Changing a minibinder against a SnoaL-like protein

The binder covers a largely hydrophobic surface on its target, a SnoaL-like domain-containing protein from Oceanospirillales. Part of this surface is a helical stretch rich in leucine and isoleucine, and beside it lies a patch of aromatic rings bordered by polar and positively charged side chains. The binder has 64 residues in three helices.

Target sequence: MQSEQILERFKQLYNTLDRDSLTFELLNAVYGDDIQFEDCFHNIKGIESLFEYFDNLYENVNYIHFDFENHWVDEDSGMLTWTMSYQHPKLNGGHLISVKGASQLDFKHGKVVRHRDYFDGGALLYEHIPLLKRIIFFLKNRLA

Starting binder: SDEAKFSALFSKLQKKVYKLIFKKIFEEGMDIDDFDFDDFLESDPEIREIIDEMLEIARKIANQ

The predicted pose of the binder on its target:
Amino acid sequence: MQSEQILERFKQLYNTLDRDSLTFELLNAVYGDDIQFEDCFHNIKGIESLFEYFDNLYENVNYIHFDFENHWVDEDSGMLTWTMSYQHPKLNGGHLISVKGASQLDFKHGKVVRHRDYFDGGALLYEHIPLLKRIIFFLKNRLA
Amino acid sequence: SDEAKFSALFSKLQKKVYKLIFKKIFEEGMDIDDFDFDDFLESDPEIREIIDEMLEIARKIANQ
Repeated sequence: MQSEQILERFKQLYNTLDRDSLTFELLNAVYGDDIQFEDCFHNIKGIESLFEYFDNLYENVNYIHFDFENHWVDEDSGMLTWTMSYQHPKLNGGHLISVKGASQLDFKHGKVVRHRDYFDGGALLYEHIPLLKRIIFFLKNRLA
Repeated sequence: SDEAKFSALFSKLQKKVYKLIFKKIFEEGMDIDDFDFDDFLESDPEIREIIDEMLEIARKIANQ
């Protein structure tokens, strides 16, 4: 299977996913059993752990959508850029949050075996839960 | 330097705190309004160790 075709199946997975459509079989059709997934919040190994993570994520977020933009492929790898939008009732007043990012993918036997996301953690989470002042306040109280 | 070590520990602290918050909110479904931030910082052994190191360095700097 050509890397371009694998990348298109990857995009189709994310265009299909929601709370009701997610299944282990749908995820395992794209991701290999020994998938290594990482981003700035996670380092997840294995398809069972990845499924559990996605199952929890789609249960707790009202809306997740990816607009895929550019991509590049080699024989065994791919890179793509995207804008992800999500809603959570307790963040940003329940309004849409948009995050630009990129995914670095390695392919083996027609499936994704490594997936590393690069995105602005600030845009995703930190700007909506500003903890800097709270951490500093905590530290100052302990210095007395 | 003590300042460089403190800054590195602060960055490490932020990473761990936001990683745990992501897990609590997006994976475990915790309501952010029920979140006790001080208790949270004191209950995680790795976070507590980082905080203890930062406080030790901060006290050292304050005594110079």

Every structure and outcome here comes from computer prediction, and none from a laboratory measurement. Each round changes residues of the binder and compares the variant with the parent, the best design so far.

Round 1. What follows from Ile21Leu/Glu27Ala? In the binder's first helix, Ile21 rests on target Leu131, while Glu27 lies against target Tyr53 and hydrogen bonds to target His42 and, through its own backbone, Asn60.

Result: The variant is predicted to bind far worse and cannot be placed reliably on the target, so the parent stays. Alanine has no side-chain group for hydrogen bonding, a plausible cost, though the reshaping at position 21 may contribute.

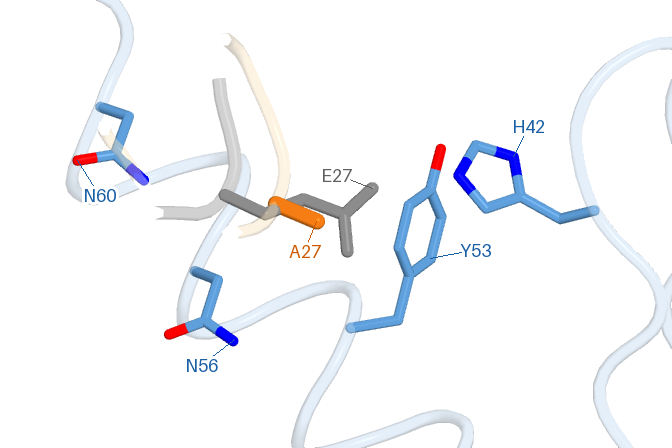
Glu27Ala near target His42, Tyr53, Asn56 and Asn60, with the old side chain gray, the new one orange and target residues blue. The close-ups each come from a single predicted structure, whose polar contacts are dashed; the discussion ignores those that don't recur across predictions.

Round 2. How does Gln14His/Tyr18Ala fare? Both sit in the first helix, where Gln14 grazes target Ile135. Tyr18 contacts target Leu125, Tyr126, Ile129 and Leu131 and hydrogen bonds to the backbone of Ile129 and Leu131.

Result: This design is predicted to bind better and becomes the parent. His14 meets target Tyr126 and Ile135, and Ala18 meets target Phe41 and Tyr126. Binder Leu13 and Val17 gain contact with target Ile135, and Val17 with Leu131 too, although binder Phe22 and Phe26 leave target Leu125. Removing the bulky tyrosine may let the helix settle more evenly, but the two changes cannot be credited separately.

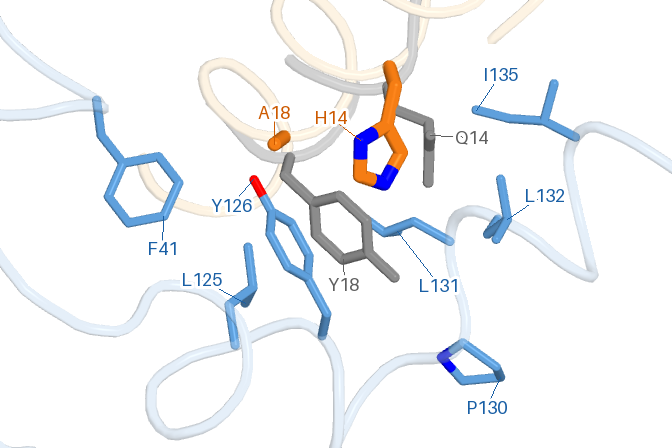
Tyr18Ala and Gln14His among target residues including Phe41, Tyr126, Leu131 and Ile135.

Round 3. What does Ala18Thr/Glu27Pro/Leu55Ile do? Ala18 touches target Phe41 and Tyr126, and Glu27 engages target His42, Tyr53 and Asn60. Leu55, in the third helix, lies against target Leu139, Arg142 and Leu143.

Result: With no dependable bound structure, the variant is predicted to bind far worse and is dropped. Proline disrupts helical hydrogen bonding, and threonine and isoleucine branch close to the backbone, so any of the three could spoil the fit.

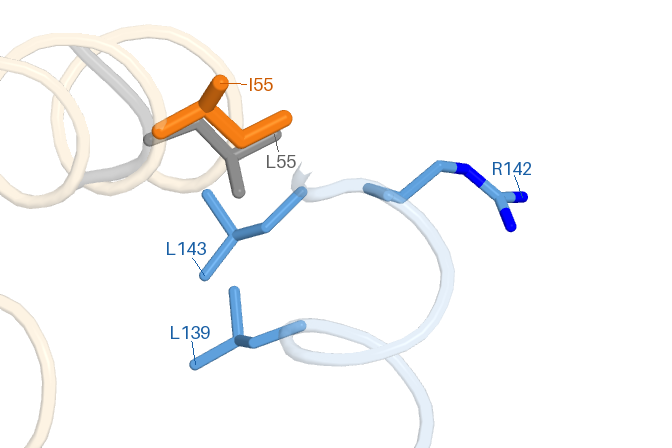
Leu55Ile, overlaid on the parent's pose, beside target Leu139, Arg142 and Leu143.

Round 4. What about Lys19Arg/Leu55Tyr? Lys19 in the first helix leans on target Phe41, and Leu55 spans target Leu139, Arg142 and Leu143.

Result: The parent stays, as this variant is predicted to bind worse. Arg19 keeps target Phe41 and adds a hydrogen bond to the backbone of target Cys40, but Tyr55 retains only target Leu143. Binder Arg59 also loses its hydrogen bond to the backbone of target Arg142. The rigid ring may seat the third helix less well than leucine does.

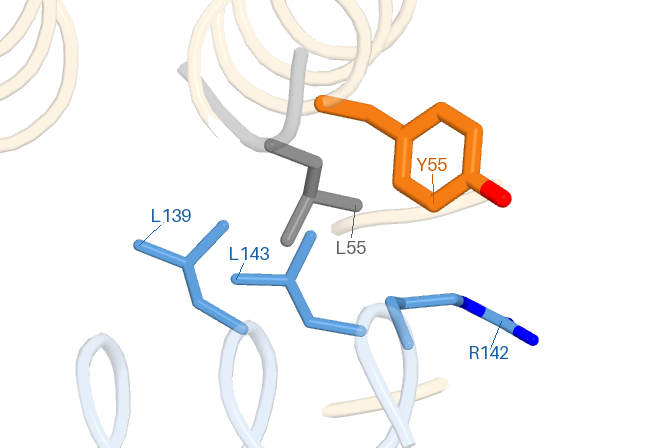
Leu55Tyr with target Leu139, Arg142 and Leu143.

Round 5. What is the effect of Phe22Leu/Ile51Thr? Phe22 in the first helix nestles among target Phe41, His42, Tyr53 and Leu124. Ile51 in the third touches target Phe138.

Result: The design is predicted to bind far worse, has no trustworthy placement and is set aside. Leucine cannot offer a flat ring to the aromatic patch, and threonine brings a polar hydroxyl to a hydrophobic contact. Either could explain the decline.

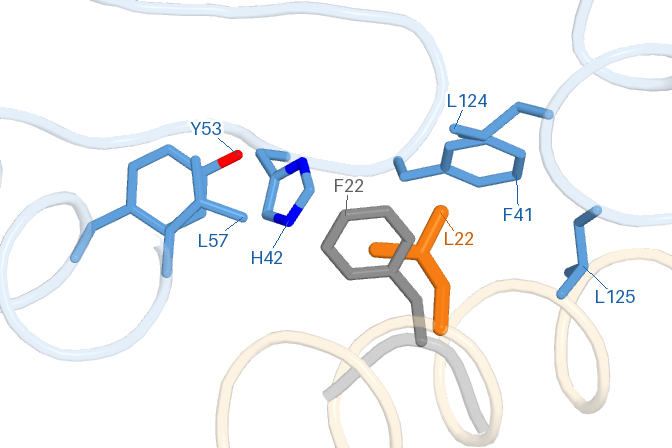
Phe22Leu amid target Phe41, His42, Tyr53, Leu57, Leu124 and Leu125.

Round 6. Where does Leu13Phe/Phe37Trp/Glu42Asp lead? Leu13 touches target Ile135. In the second helix, Phe37 lies on target Arg134 and Ile135, while Glu42 contacts target Phe138 and forms a salt bridge with target Arg142.

Result: This variant is predicted to bind far worse, its position on the target is uncertain, and the parent stands. The larger rings may crowd the target helix, or the shorter aspartate may fall short of the arginine.

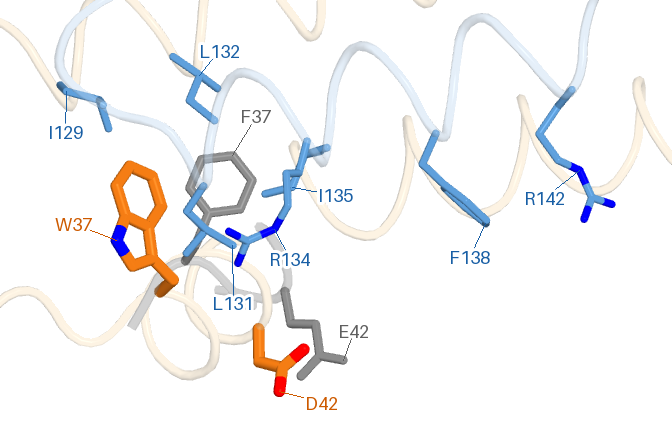
Phe37Trp and Glu42Asp facing target residues including Arg134, Ile135, Phe138 and Arg142.

Round 7. How does Phe6Tyr/Phe10Leu/Ile51Val compare? Early in the first helix, Phe6 has no consistent target partner, whereas Phe10 reaches target Leu132, Ile135, Ile136 and Leu139. Ile51 rests on target Phe138.

Result: It is predicted to bind better, and all three changes carry forward. Tyr6 brushes target Leu139, Leu10 keeps only target Leu132, and Val51 still meets target Phe138. Meanwhile binder His14 gains target Leu131 and Leu132, and binder Met54 gains target Leu139. Smaller hydrophobic side chains may allow their neighbors to move closer.

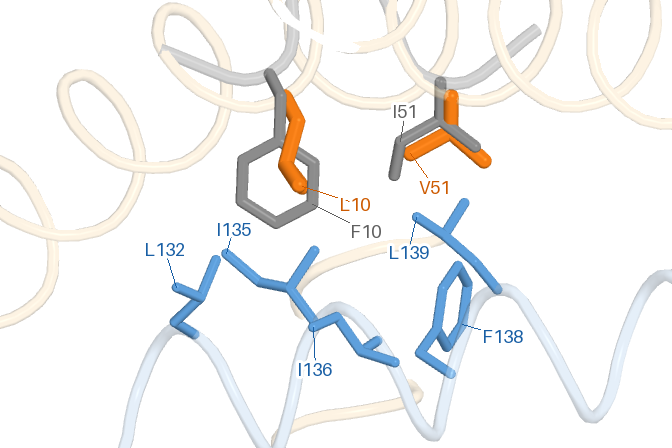
Phe10Leu and Ile51Val with target Leu132, Ile135, Ile136, Phe138 and Leu139.

Round 8. What comes of Tyr6His/Asp33Glu/Phe37Gln? Tyr6 only skims target Leu139, as the loop residue Asp33 does target Lys90. Phe37 sits against target Leu131, Arg134 and Ile135.

Result: No convincing complex emerges, and the variant, predicted to bind far worse, is discarded. Putting a polar amide in place of the well-packed ring at position 37 is the likeliest cause, though it is not tested alone.

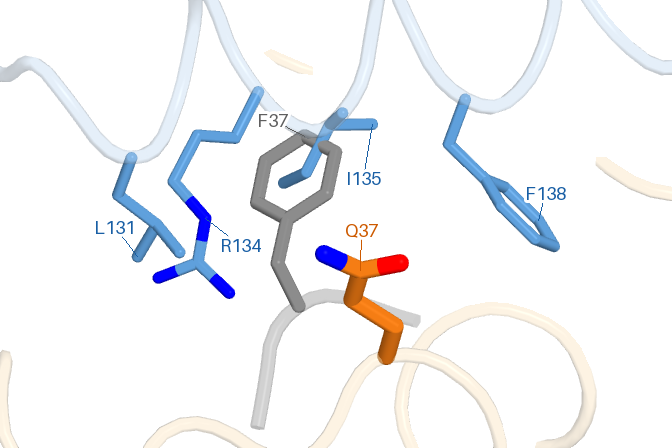
Phe37Gln beside target Leu131, Arg134, Ile135 and Phe138.

Round 9. What happens with His14Tyr/Ala18Gln? His14 contacts target Tyr126, Leu131, Leu132 and Ile135. One helical turn along, Ala18 faces target Phe41 and Tyr126.

Result: The design is predicted to bind far worse and finds no reliable seat, leaving the parent in place. Both side chains grow, and glutamine may not fit a space that now suits a methyl group.

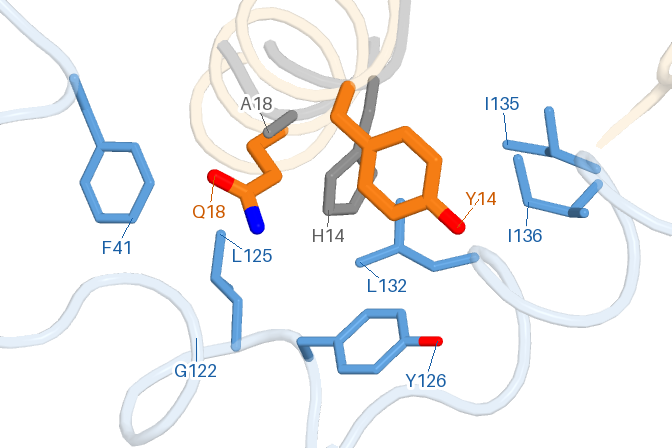
His14Tyr and Ala18Gln near target residues including Phe41, Tyr126, Leu132 and Ile135.

Round 10. How does Leu10Phe/Asp31Glu/Ala58Gly turn out? Leu10 touches target Leu132, the loop residue Asp31 forms a salt bridge with target Lys90, and Ala58 in the third helix meets target Leu143.

Result: It is predicted to bind worse and is not kept. Phe10 regains target Ile135, Ile136 and Leu139, and Glu31 preserves the salt bridge, but Gly58 hardly reaches target Leu143. Binder His14 and Val17 lose target Leu131, and binder Leu55 loses target Leu139. The ring may prop its neighbors away, in keeping with round 7, and glycine may also loosen its helix.

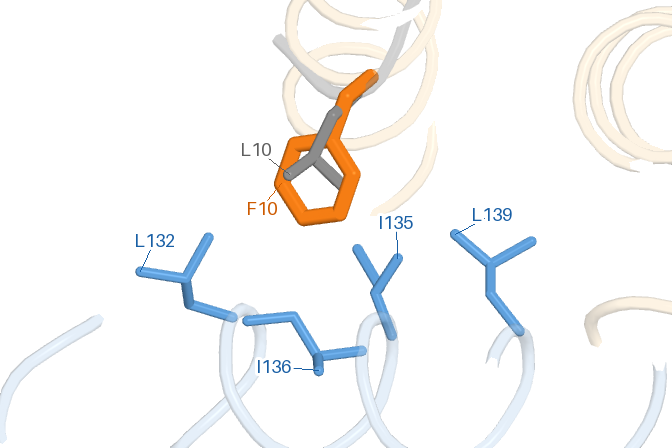
Leu10Phe with target Leu132, Ile135, Ile136 and Leu139.

Round 11. What does His14Tyr/Ile21Leu bring? His14 lies among target Tyr126, Leu131, Leu132 and Ile135, and Ile21 rests on target Leu131.

Result: The variant is predicted to bind worse, so the parent remains. Tyr14 keeps the histidine's partners, Leu21 shifts to target Ile129, and binder Phe26 and Asp33 gain contacts, none of which clearly explains the decline. Since a complex is still modelled here, Glu27Ala and Ala18Gln become stronger suspects in rounds 1 and 9, although round 1 has a different parent.

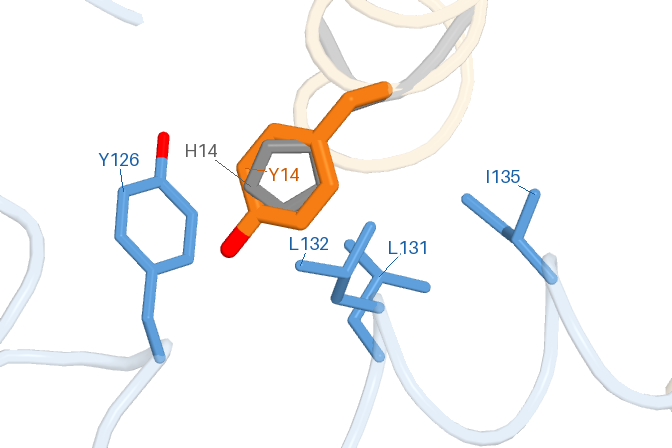
His14Tyr among target Tyr126, Leu131, Leu132 and Ile135.

Round 12. What follows from Ala18Arg/Ile25Leu? Ala18 adjoins target Phe41 and Tyr126. Ile25, late in the first helix, touches target His88 and Ile129, and its backbone hydrogen bonds to that histidine.

Result: Predicted to bind far worse and lacking a credible placement, the variant is dropped. Arginine is probably hard to accommodate at position 18, consistent with the other larger residues tried there, but altered branching at position 25 could matter too.

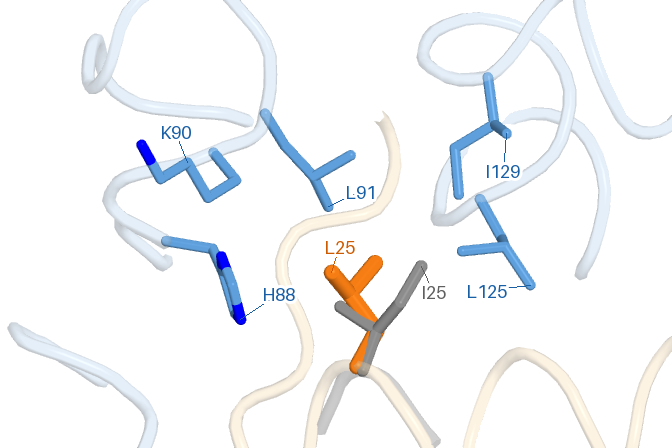
Ile25Leu near target His88, Lys90, Leu91, Leu125 and Ile129.

Round 13. How does His14Leu/Ala58Ile fare? His14 meets target Tyr126, Leu131, Leu132 and Ile135, while Ala58 sits against target Leu143.

Result: The parent holds, because this design is predicted to bind far worse, with no settled position on the target. Both changes add hydrophobicity, so shape may be the problem: leucine lacks histidine's flat ring, and isoleucine needs much more room than alanine.

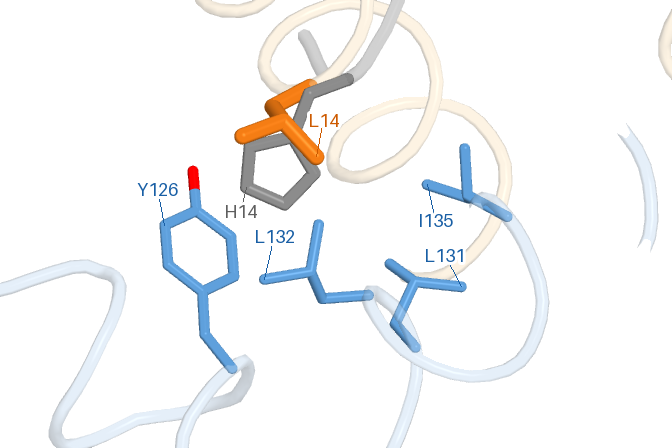
His14Leu with target Tyr126, Leu131, Leu132 and Ile135.

Round 14. What about Ser1Asn/Ile25Phe? Ser1, at the binder's tip, makes no lasting target contact. Ile25 lies against target His88 and Ile129.

Result: The variant is predicted to bind far worse, gives no dependable complex and is set aside. Because position 1 is outside the interface, crowding by the new ring at position 25 is the more probable reason.

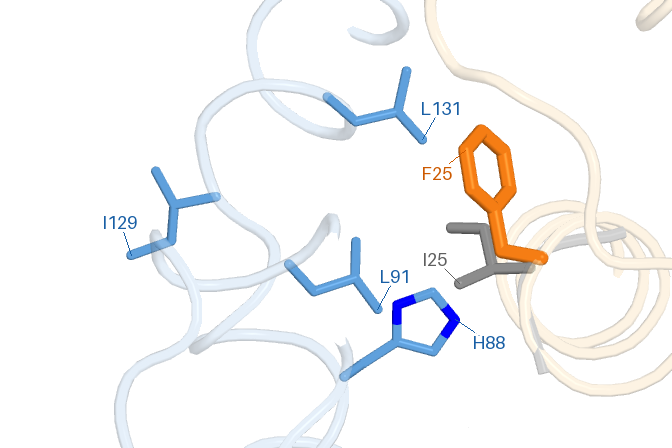
Ile25Phe beside target His88, Leu91, Ile129 and Leu131.

Round 15. What does Asp2Leu/Ala62Lys do? Asp2 is at the start of the first helix and Ala62 near the end of the third, and neither regularly touches the target.

Result: The design is predicted to bind better and takes over as parent. Leu2 stays clear of the target, Lys62 just grazes target Leu143, and binder Asp33 regains a salt bridge with target Lys90. The changed residues' own contacts do not explain the gain.

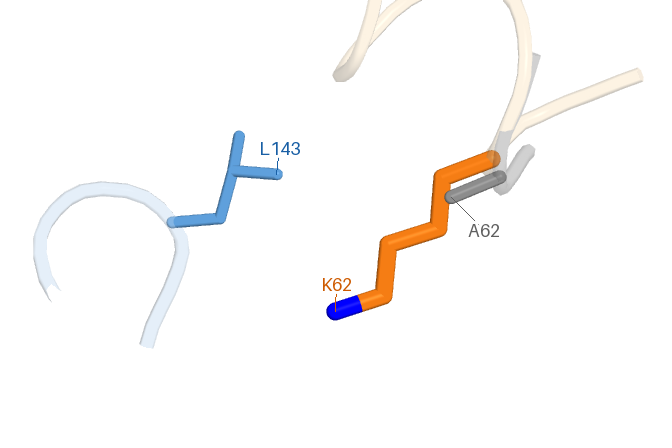
Ala62Lys next to target Leu143.

Round 16. Where does Ile21Thr/Phe26His lead? Ile21 touches target Leu131. Phe26, near the end of the first helix, is surrounded by target Val61, Tyr86, His88, Leu91 and Leu124.

Result: This variant is predicted to bind far worse, cannot be positioned with any certainty and is not kept. Both changes bring polar groups into mostly hydrophobic surroundings, where shedding their water is likely to be costly.

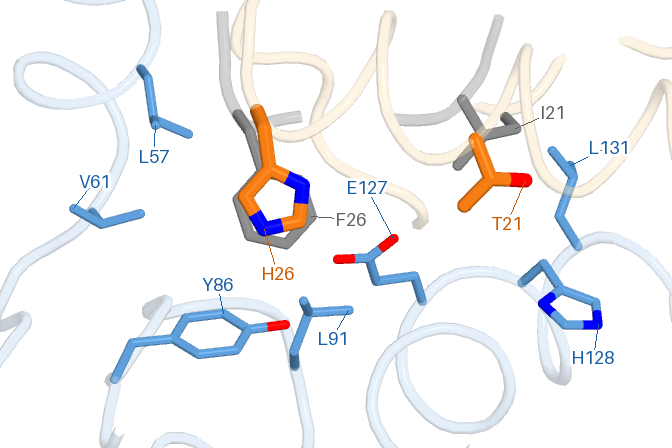
Phe26His and Ile21Thr with target residues including Val61, Tyr86, Leu91 and Leu131.

Round 17. What comes of Lys16Leu/Leu20Lys? These residues lie a turn apart in the first helix, both without a stable target partner.

Result: The swap is predicted to bind better and is carried forward. Neither new residue engages the target, so contacts offer no explanation. An effect on the binder's own fold is possible.

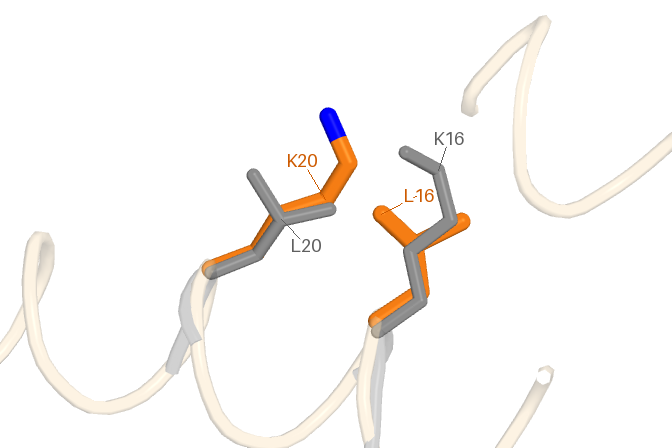
Lys16Leu and Leu20Lys, with no target residue near enough to draw.

Round 18. How does Ser11Ala/Met30Val/Asn63Ser compare? Ser11 is in the first helix, Met30 in the following loop and Asn63 in the third helix, and none keeps contact with the target.

Result: It is predicted to bind about as well as the parent, which is retained. The new residues also stay out of the interface, which probably accounts for the lack of effect.

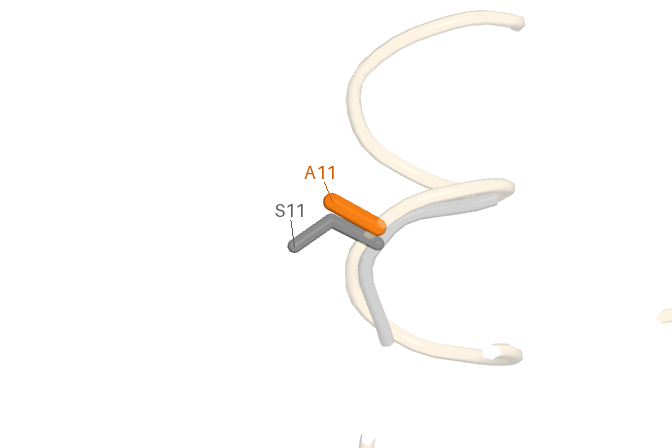
Ser11Ala, with no target residue close enough to show.

The best design is that of round 17, which is predicted to bind far better than the start and has a confidently modelled interface. It carries Asp2Leu/Phe6Tyr/Phe10Leu/Gln14His/Lys16Leu/Tyr18Ala/Leu20Lys/Ile51Val/Ala62Lys.

Final binder: SLEAKYSALLSKLHKLVAKKIFKKIFEEGMDIDDFDFDDFLESDPEIREIVDEMLEIARKIKNQ

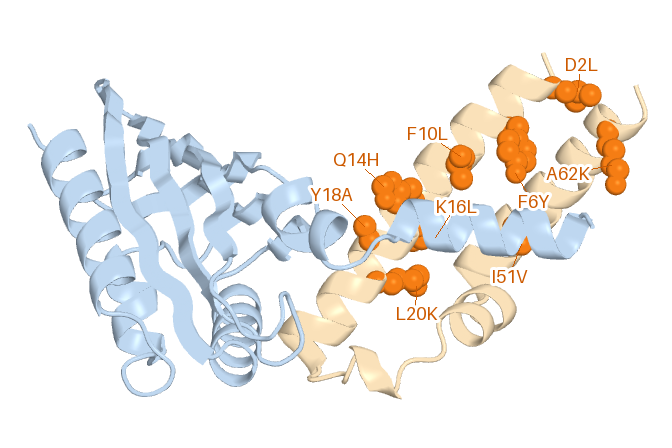
The whole final complex, with the target pale blue, the binder pale orange and side chains that differ from the start as orange spheres.

What does this target want from a binder? The predictions favor a closely fitted hydrophobic face, although the changes come in groups and each position's role is an inference. Binder Phe22 and Phe26 supply rings to the patches around target Phe41 and Tyr86, with isoleucines at binder positions 21 and 25 alongside. The target stretch from Leu131 to Leu143 is covered by binder His14 and Phe37 and by modest aliphatic side chains such as Leu10, Val17, Val51, Leu55 and Ala58. Acidic groups suit the rim, where binder Glu27 meets target His42, binder Asp31 and Asp33 pair with target Lys90, and binder Glu42 pairs with target Arg142.

The predictions also favor keeping binder position 18 as small as alanine. They count against variants with added bulk at 10, 14, 25, 55 or 58, with polar replacements at 21, 26, 37 or 51, or without the ring at 22 or the glutamate at 27. A large side chain with many contacts of its own can be worth less than a smaller one that lets its neighbors reach the target.